Q: What chemical problem does this site on mycoredoxin, from Chloroflexota, pose for a binder?

A: It mixes exposed hydrophobic groups with charges of both signs. A tryptophan, a proline and several isoleucines lie among arginines and acidic residues, so a binder must cover the greasy parts while accommodating the charged ones. All structures here are computed, as is every judgement that binding rises, falls or holds; nothing is measured.

Q: These are the sequences.

Target: MKNNITIYGAYWCPDCRRSKRFLSEYQIAYNWIDIEQDDEARAYVEKLNHGKRIIPTITFGDGSFLVEPSNAELAKKLNLATQDAHSFHDVTIIGAGRPG

Starting minibinder, 83 residues: MRSEDEVLDKIAEIIEYFRERGLNSETMSPSQKATLVSMFVRYMLQLGPDEALRVLEYYRDRPNFGGIFRAAYEEVERRRRSQ

Predicted starting complex, target first:
């Protein structure tokens, strides 16, 4: 189940970056496929999503997949311990003192 | 100056915040929304207009963002056309 995790996405996609960071923080290995550079991968993502290019799309070794999962959904899928789910709230309040 | 990776990572945090809160669900006045859009546009433009539009276009028509991505998309595109 945990092996052969693949994230299909694009470098500019913030949700893709969030999922990559989450997996990395839990030391979970994954393959990365940039669908903007791989027409077959893009077609596969669209096939899984009923014709829509929705990223990240994350596939697992058991043949299942998740589409734009939250960190909580990823944790549940991977049977990660929920007692330390604090990283699921990695949002800093926008505009509270950080104008650019 | 921030690197593109740092900007994109922060945008990911912002998007998750918007998803959890639902921008139109309860409370944001038009003035507050305009301020948020202005700040968001300035932040997004650190990517450069082409990359900013790529991100904004992907989220433009998504529900639960209170039209913030659509408004930001239009503003960045307007500024690019004025060059």
């Amino acid at each position: 189940m945990k092996n052969n995790i693949t994230i299909y996405g694009a470098y500019w996609c913030p949700d893709c970056r969030r999922s990559k960071r989450f997996l990395s923080e839990y030391q979970i290995a994954y393959n990365w496929i940039d669908i903007e550079q791989d027409d077959e991968a893009r077609a596969y993502v669209e096939k899984l999503n009923h014709g829509k290019r929705i990223i990240p799309t994350i596939t697992f070794g058991d043949g299942s997949f998740l589409v734009e999962p939250s960190n909580a959904e990823l944790a549940k899928k991977l049977n990660l311990a929920t007692q330390d789910a604090h990283s699921f709230h990695d949002v800093t309040i926008i505009g509270a003192g950080r104008p650019g | 100056m921030r690197s593109e990776d740092e900007v994109l990572d922060k945008i990911a945090e912002i998007i998750e915040y918007f998803r959890e809160r639902g921008l139109n669900s309860e409370t944001m006045s038009p003035s507050q929304k305009a301020t948020l859009v202005s700040m968001f546009v300035r932040y997004m433009l650190q990517l450069g207009p082409d990359e900013a539009l790529r991100v904004l276009e992907y989220y433009r028509d998504r529900p639960n963002f209170g039209g913030i991505f659509r408004a930001a998309y239009e503003e960045v595109e307007r500024r690019r056309r004025s060059q």

How do they meet?

A: Mainly through the binder's first and third helices. The first runs past target Pro14, Arg17 and Arg18, while the third and its following loop face target Trp12, Ile55 and Glu68. Each round makes substitutions in the current lead, the best binder so far.

Q: With lysine in place of Glu13 and isoleucine in place of Leu36, where does the binder stand relative to the start?

A: Level in predicted binding, so the start remains the current lead. Glu13 only grazes target Asp90 and Val91, and neither the lysine nor either residue at 36 holds a steady contact. Binder Asp5 stops packing against target Arg17, at no apparent cost.

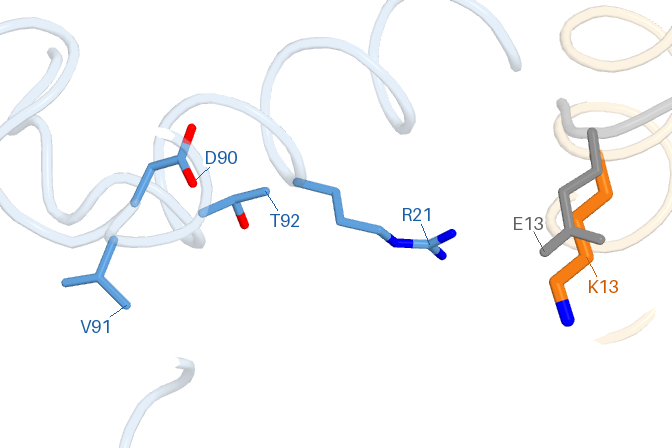
Lysine (orange) in place of Glu13 (gray), with target Arg21, Asp90, Val91 and Thr92 (blue). Dashes in these pictures mark polar contacts in a single prediction; a bond that most other predictions lack is treated as absent in the text.

Q: Give a verdict on aspartate in place of Arg62: tighter, looser or the same?

A: About the same, by prediction, and it is not kept. This loop position loses its salt bridge to target Glu68, but the binder also docks differently, so the tie says little about the bridge's value in the original pose.

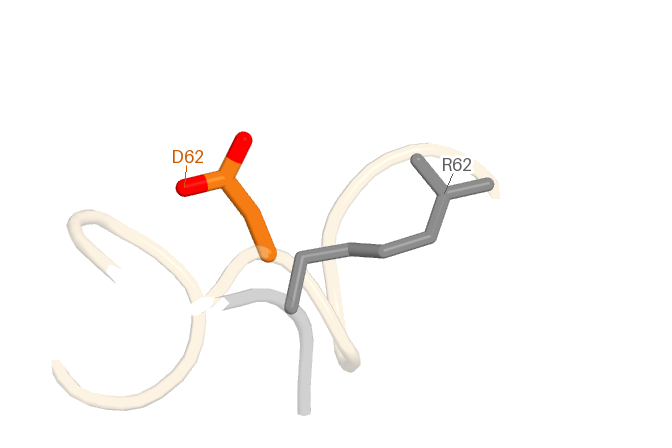
Aspartate in place of Arg62, with the old binder laid onto the new pose and no target residue near enough to draw.

Q: What verdict would you give glycine in place of Tyr58?

A: Unfavourable; predicted binding goes down. This third-helix tyrosine rests against target Trp12 and Ile55 and hydrogen-bonds to the Ile55 backbone and Glu68. Glycine offers neither ring nor hydroxyl, which probably explains why the variant has no reliable placement.

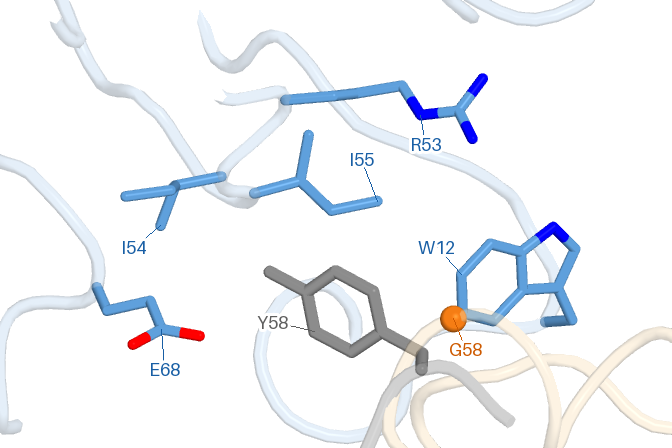
Glycine in place of Tyr58, overlaid on the earlier pose beside target Trp12, Ile55 and Glu68.

Q: Is the variant with valine in place of Leu36 and arginine in place of Ser38 predicted to bind more strongly?

A: Yes, it appears to, and it becomes the current lead. Neither second-helix position touches the target steadily before or after, so the contacts explain neither the gain nor which substitution supplies it.

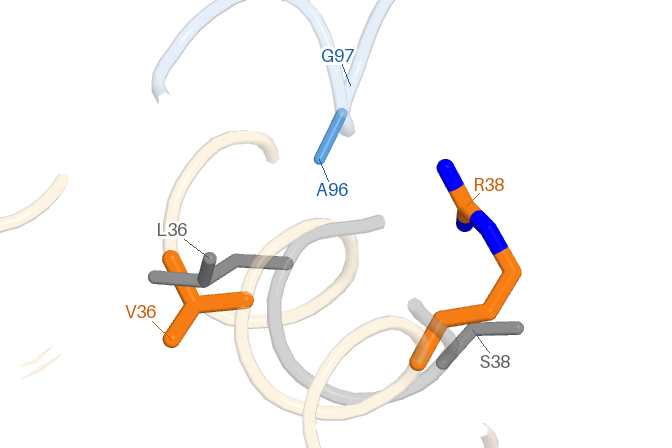
Valine in place of Leu36 and arginine in place of Ser38, overlaid in the new pose near target Ala96 and Gly97.

Q: Are valine in place of Ile11, glutamate in place of Tyr17 and tyrosine in place of Arg62 harmful or helpful?

A: Very harmful in the prediction, with no dependable pose. In the current lead, Ile11 meets target Pro14, Tyr17 lies against target Asp90, Ile93 and Ile94, and Arg62 rests on target Ile54 while pairing with Glu68. Any of these could matter.

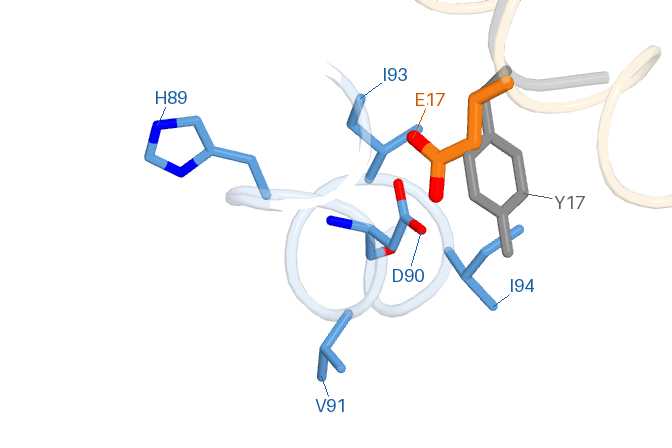
Glutamate in place of Tyr17, overlaid on the earlier pose near target Asp90, Ile93 and Ile94.

Q: Where does glutamine in place of Glu16 leave the binder?

A: Level with the current lead in predicted binding, and not adopted. This first-helix glutamate forms a salt bridge with target Arg18, touches Ser70 and hydrogen-bonds to the Asn71 backbone, but sits near the target's like-charged Asp15. Glutamine keeps only the packing on Arg18; relief from repulsion may offset the losses.

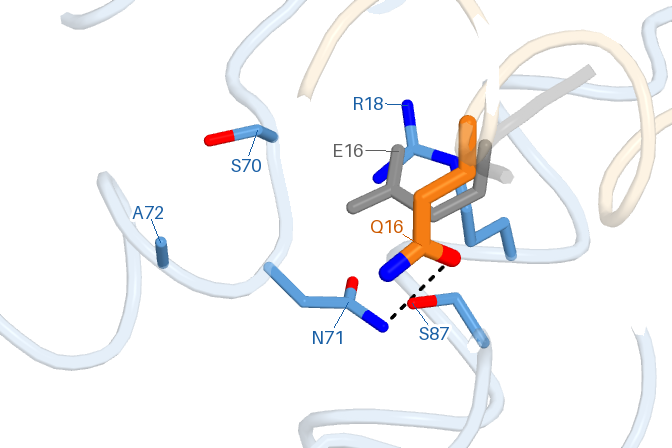
Glutamine in place of Glu16, with target Arg18, Ser70 and Asn71.

Q: Tighter, looser or the same with asparagine in place of Asp5, leucine in place of Ala12 and lysine in place of Glu51?

A: Looser, as modelled. Asn5 hydrogen-bonds to target Arg17 but gives up the salt bridge, and Lys51 loses the hydrogen bond to target Tyr11. Leu12 reaches beyond target Pro14 to Arg18, while the pose shifts and binder Glu16 stops packing on that arginine. Crowding is plausible, though not isolated.

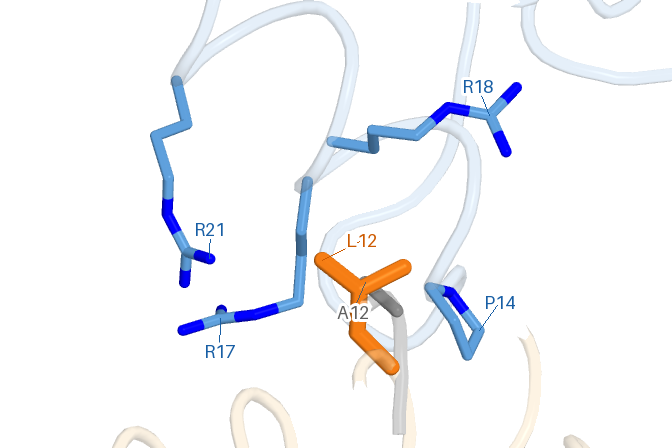
Leucine in place of Ala12, with target Pro14, Arg17 and Arg18.

Q: What is your verdict on alanine in place of Leu56, lysine in place of Tyr58 and asparagine in place of Arg62?

A: Unfavourable; computed binding falls. The binder docks differently, with none of these positions steadily engaged. Leu56 has no lasting contact to lose, so suspicion falls on removing Tyr58 and Arg62, which both hold target Glu68 and neighbouring hydrophobic surface.

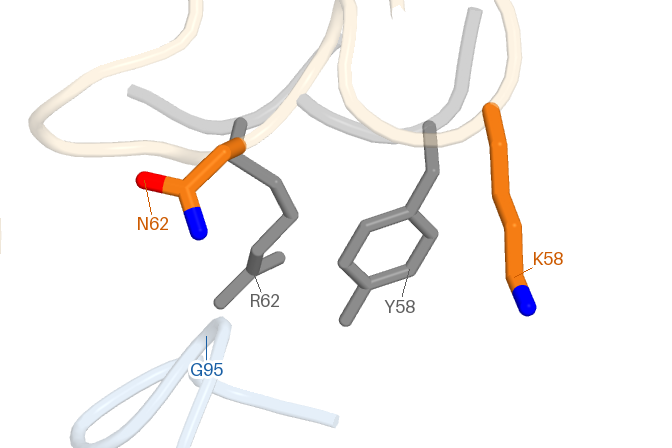
Lysine in place of Tyr58 and asparagine in place of Arg62, overlaid in the new pose near target Gly95.

Q: Do leucine in place of Thr35, tyrosine in place of Leu56 and asparagine in place of Arg62 strengthen predicted binding?

A: No, it appears far weaker. Positions 35 and 56 stay out of steady contact, and the short, neutral asparagine loses target Ile54 and Glu68. The pose shifts, and binder Tyr59 loses its hydrogen bond to the backbone of target Asp15.

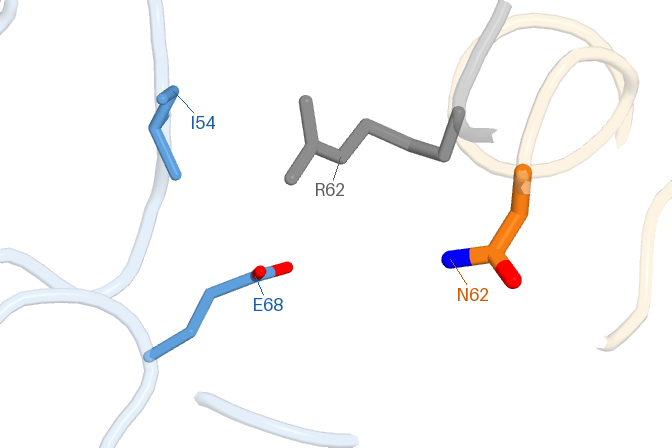
Asparagine in place of Arg62, with target Ile54 and Glu68.

Q: Do phenylalanine in place of Ala12 and histidine in place of Arg62 harm or help the complex?

A: They are predicted to harm it greatly. In a different pose, position 12 leaves target Pro14 and position 62 leaves target Ile54 and Glu68. The phenyl ring may not fit, and histidine is shorter than arginine and mostly uncharged.

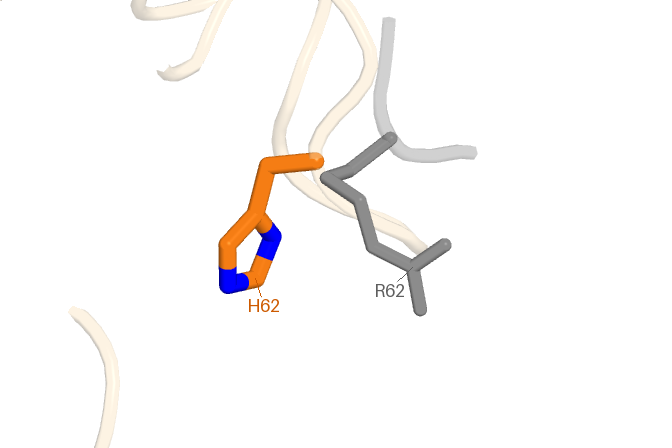
Histidine in place of Arg62, with the old binder laid onto the new pose and no target residue within drawing range.

Q: Where do glycine in place of Ala12, glutamate in place of Ser31 and glutamate in place of Thr35 put the binder?

A: Ahead in predicted binding, so all three enter the current lead. Gly12 only brushes target Pro14 and Arg18, Glu35 gains packing against target Ile94, and position 31 still has no steady partner. Binder Tyr17 loses target Ile93. Extra room at 12 or the new packing could help, but the credit cannot be divided.

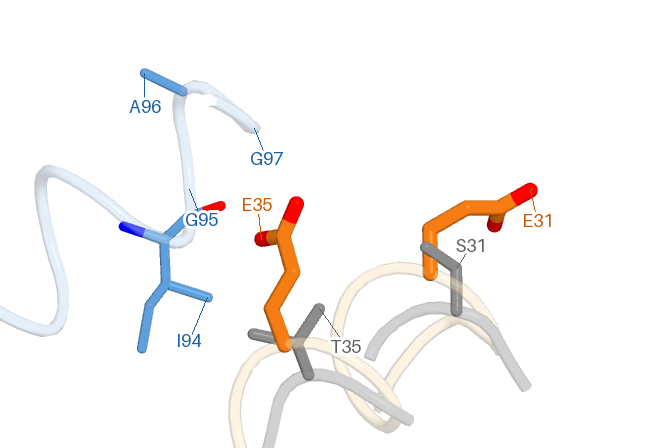
Glutamate in place of both Thr35 and Ser31, near target Ile94, Gly95 and Ala96.

Q: Your verdict on leucine in place of Arg62: tighter, looser or unchanged?

A: Much looser, by prediction. Leucine loses the packing on target Ile54 and merely skims Glu68. This lone substitution suggests that the current lead needs arginine's reach and charge, although aspartate is tolerated in the starting design with a different pose.

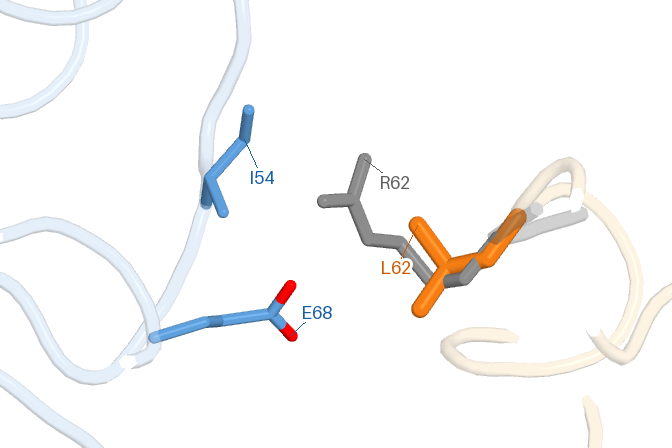
Leucine in place of Arg62, with target Ile54 and Glu68.

Q: How would you judge glutamine in place of Leu8, isoleucine in place of Glu20 and tryptophan in place of Tyr59?

A: Strongly unfavourable; modelled binding drops. Leu8 lies against target Trp12 and Arg17, while Tyr59 covers target Pro14 and Asp15 and hydrogen-bonds to the latter's side chain and backbone. The variant docks differently, with Gln8 on target Tyr11, Trp59 on target Tyr11 and Trp12, and position 20 still unengaged. Losing leucine's hydrophobicity or tyrosine's hydroxyl could be responsible.

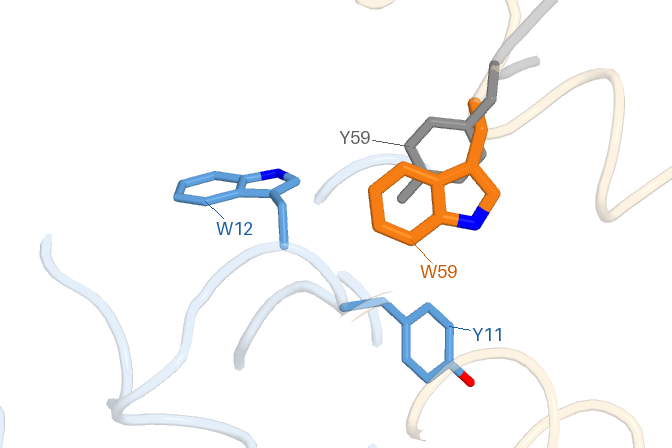
Tryptophan in place of Tyr59, overlaid in the new pose with target Tyr11 and Trp12.

Q: Is binding predicted to be stronger with valine in place of Leu8, proline in place of Glu16 and isoleucine in place of Tyr59?

A: No, it appears much weaker, and no trustworthy pose emerges. Valine has less reach toward target Trp12, isoleucine's side chain cannot hydrogen-bond to target Asp15, and proline may distort the first helix besides dropping the bridge to target Arg18.

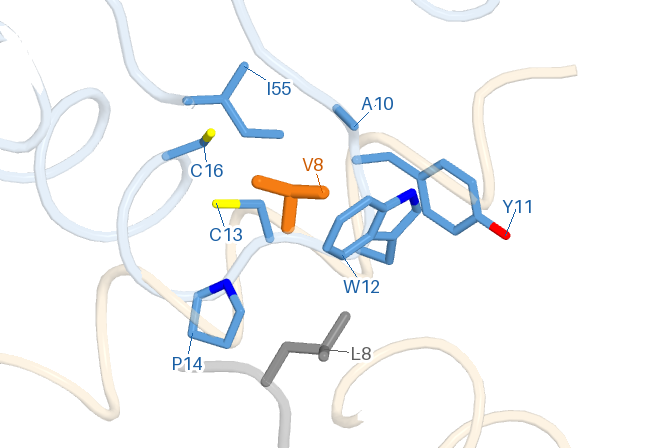
Valine in place of Leu8, overlaid on the earlier pose beside target Tyr11, Trp12 and Pro14.

Q: Is arginine in place of Glu16 harmful or helpful?

A: Severely harmful, according to the prediction. The position abandons target Arg18, Ser70 and Asn71 for Phe88. As the pose shifts, binder Glu13, Glu35 and Glu51 lose their links to target Arg21, Ile94 and Tyr11, respectively. Since neutral glutamine is tolerated, repulsion from target Arg18 or added bulk seems likelier than the missing bridge alone.

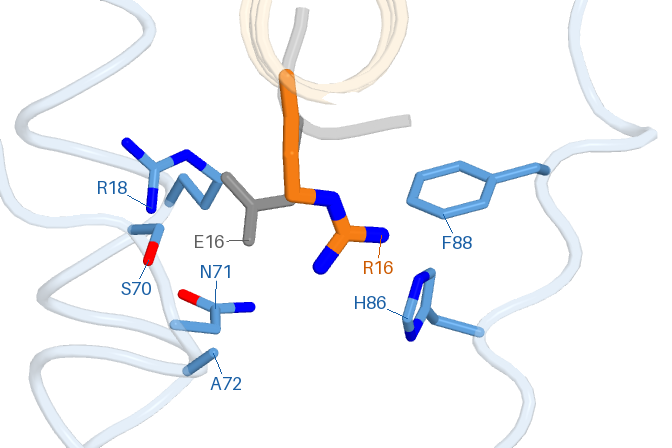
Arginine in place of Glu16, with target Arg18, Asn71 and Phe88.

Q: Where does the binder stand with isoleucine in place of Leu8, leucine in place of Gly12 and methionine in place of its own Arg21?

A: Far behind the current lead in predicted binding. Ile8 trades target Trp12 for Pro14, Leu12 presses on target Pro14 and Arg18, and position 21 stays unengaged. Binder Asp5 stops packing on target Arg17, and binder Asp9 and Glu13 lose salt bridges to target Arg17 and Arg21. Added bulk may be nudging the helix away from those charges.

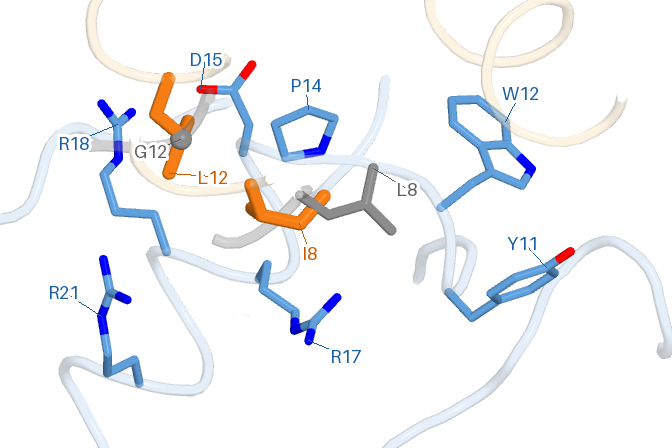
Isoleucine in place of Leu8 and leucine in place of Gly12, with target Trp12, Pro14, Arg17 and Arg18.

Q: Tighter, looser or the same for methionine in place of Leu8 and alanine in place of Arg62?

A: Far looser, as computed, with no credible placement. Alanine cannot pair with target Glu68 and is too short to be expected to reach Ile54. That might suffice, so whether methionine can replace leucine against target Trp12 and Arg17 remains open.

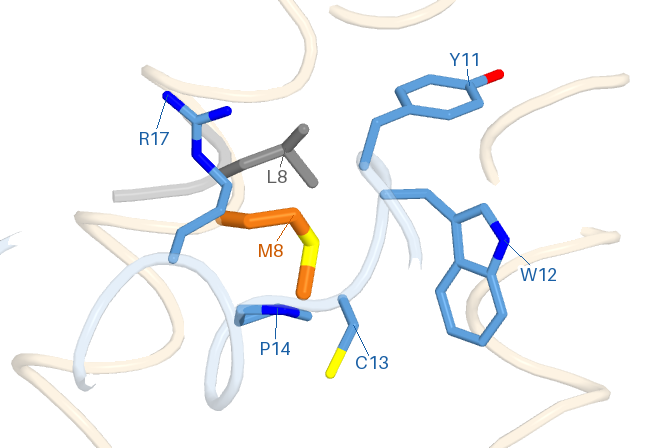
Methionine in place of Leu8, overlaid on the earlier pose with target Trp12, Pro14 and Arg17.

Q: What verdict do leucine in place of Tyr43 and lysine in place of Tyr58 receive?

A: Very unfavourable; predicted binding falls sharply and the pose is uncertain. Tyr43 hardly meets target Asp90, so Tyr58 is the likelier loss. Lysine could in principle pair with target Glu68, but has no ring to lay against target Trp12 and Ile55.

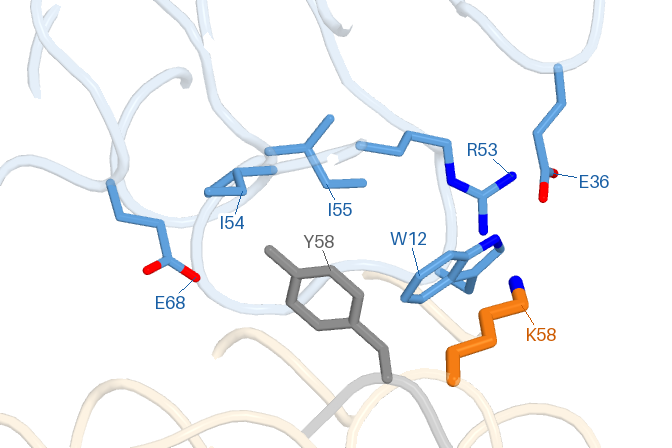
Lysine in place of Tyr58, overlaid on the earlier pose with target Trp12, Ile55 and Glu68.

Q: Is the variant with methionine in place of Ile11 predicted to bind more strongly?

A: Yes, it appears to, and it becomes the current lead. Both side chains rest against target Pro14, and flexible methionine may fit that ring better. The contacts alone do not explain the gain: binder Glu13 and Arg54 lose salt bridges to target Arg21 and Glu36, and binder Glu35 leaves target Ile94.

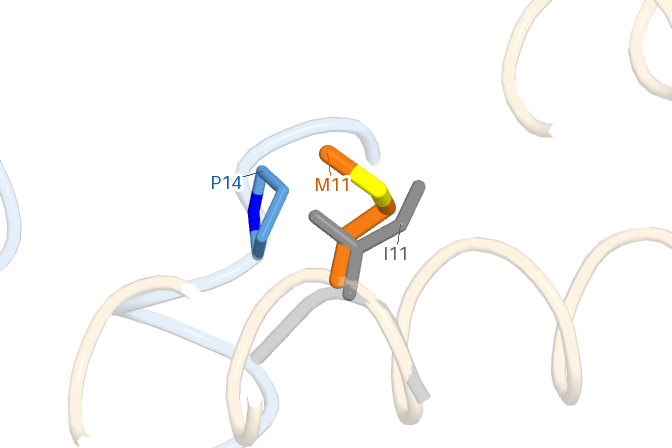
Methionine in place of Ile11, with target Pro14.

Q: Which design is best overall?

A: That one, with a confidently modelled interface and far better predicted binding than the start. It carries Met11, Gly12, Glu31, Glu35, Val36 and Arg38.

Its sequence: MRSEDEVLDKMGEIIEYFRERGLNSETMSPEQKAEVVRMFVRYMLQLGPDEALRVLEYYRDRPNFGGIFRAAYEEVERRRRSQ

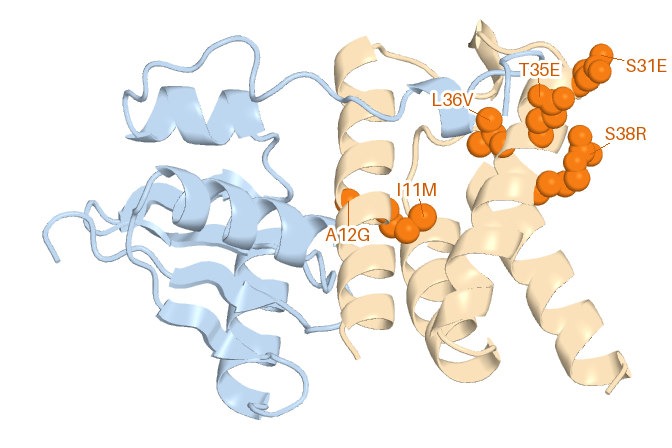
The whole final complex, with the target pale blue, the binder pale orange and side chains that differ from the start as orange spheres.

Q: What does this target want from a binder?

A: The predictions favor hydrophobic cover for target Trp12 and Pro14, supplied by binder Leu8, Met11, Ile15 and Val55, with methionine preferred to isoleucine at 11. They favor tyrosines that both pack and hydrogen-bond: binder Tyr58 toward target Trp12, Ile55 and Glu68, and Tyr59 toward target Pro14 and Asp15. In this pose, binder position 62 wants arginine's long, positive side chain across target Ile54 and Glu68.

Around that core, the best model pairs binder Asp5 and Asp9 with target Arg17, and binder Arg19 with target Asp15 and Glu68. Binder position 16, facing target Arg18, accepts glutamate or glutamine. The predictions argue against arginine there, against removing the ring at 58 and against leucine at 62. They also lean toward keeping Leu8 and Tyr59 and avoiding bulk at 12, though those positions change only alongside others.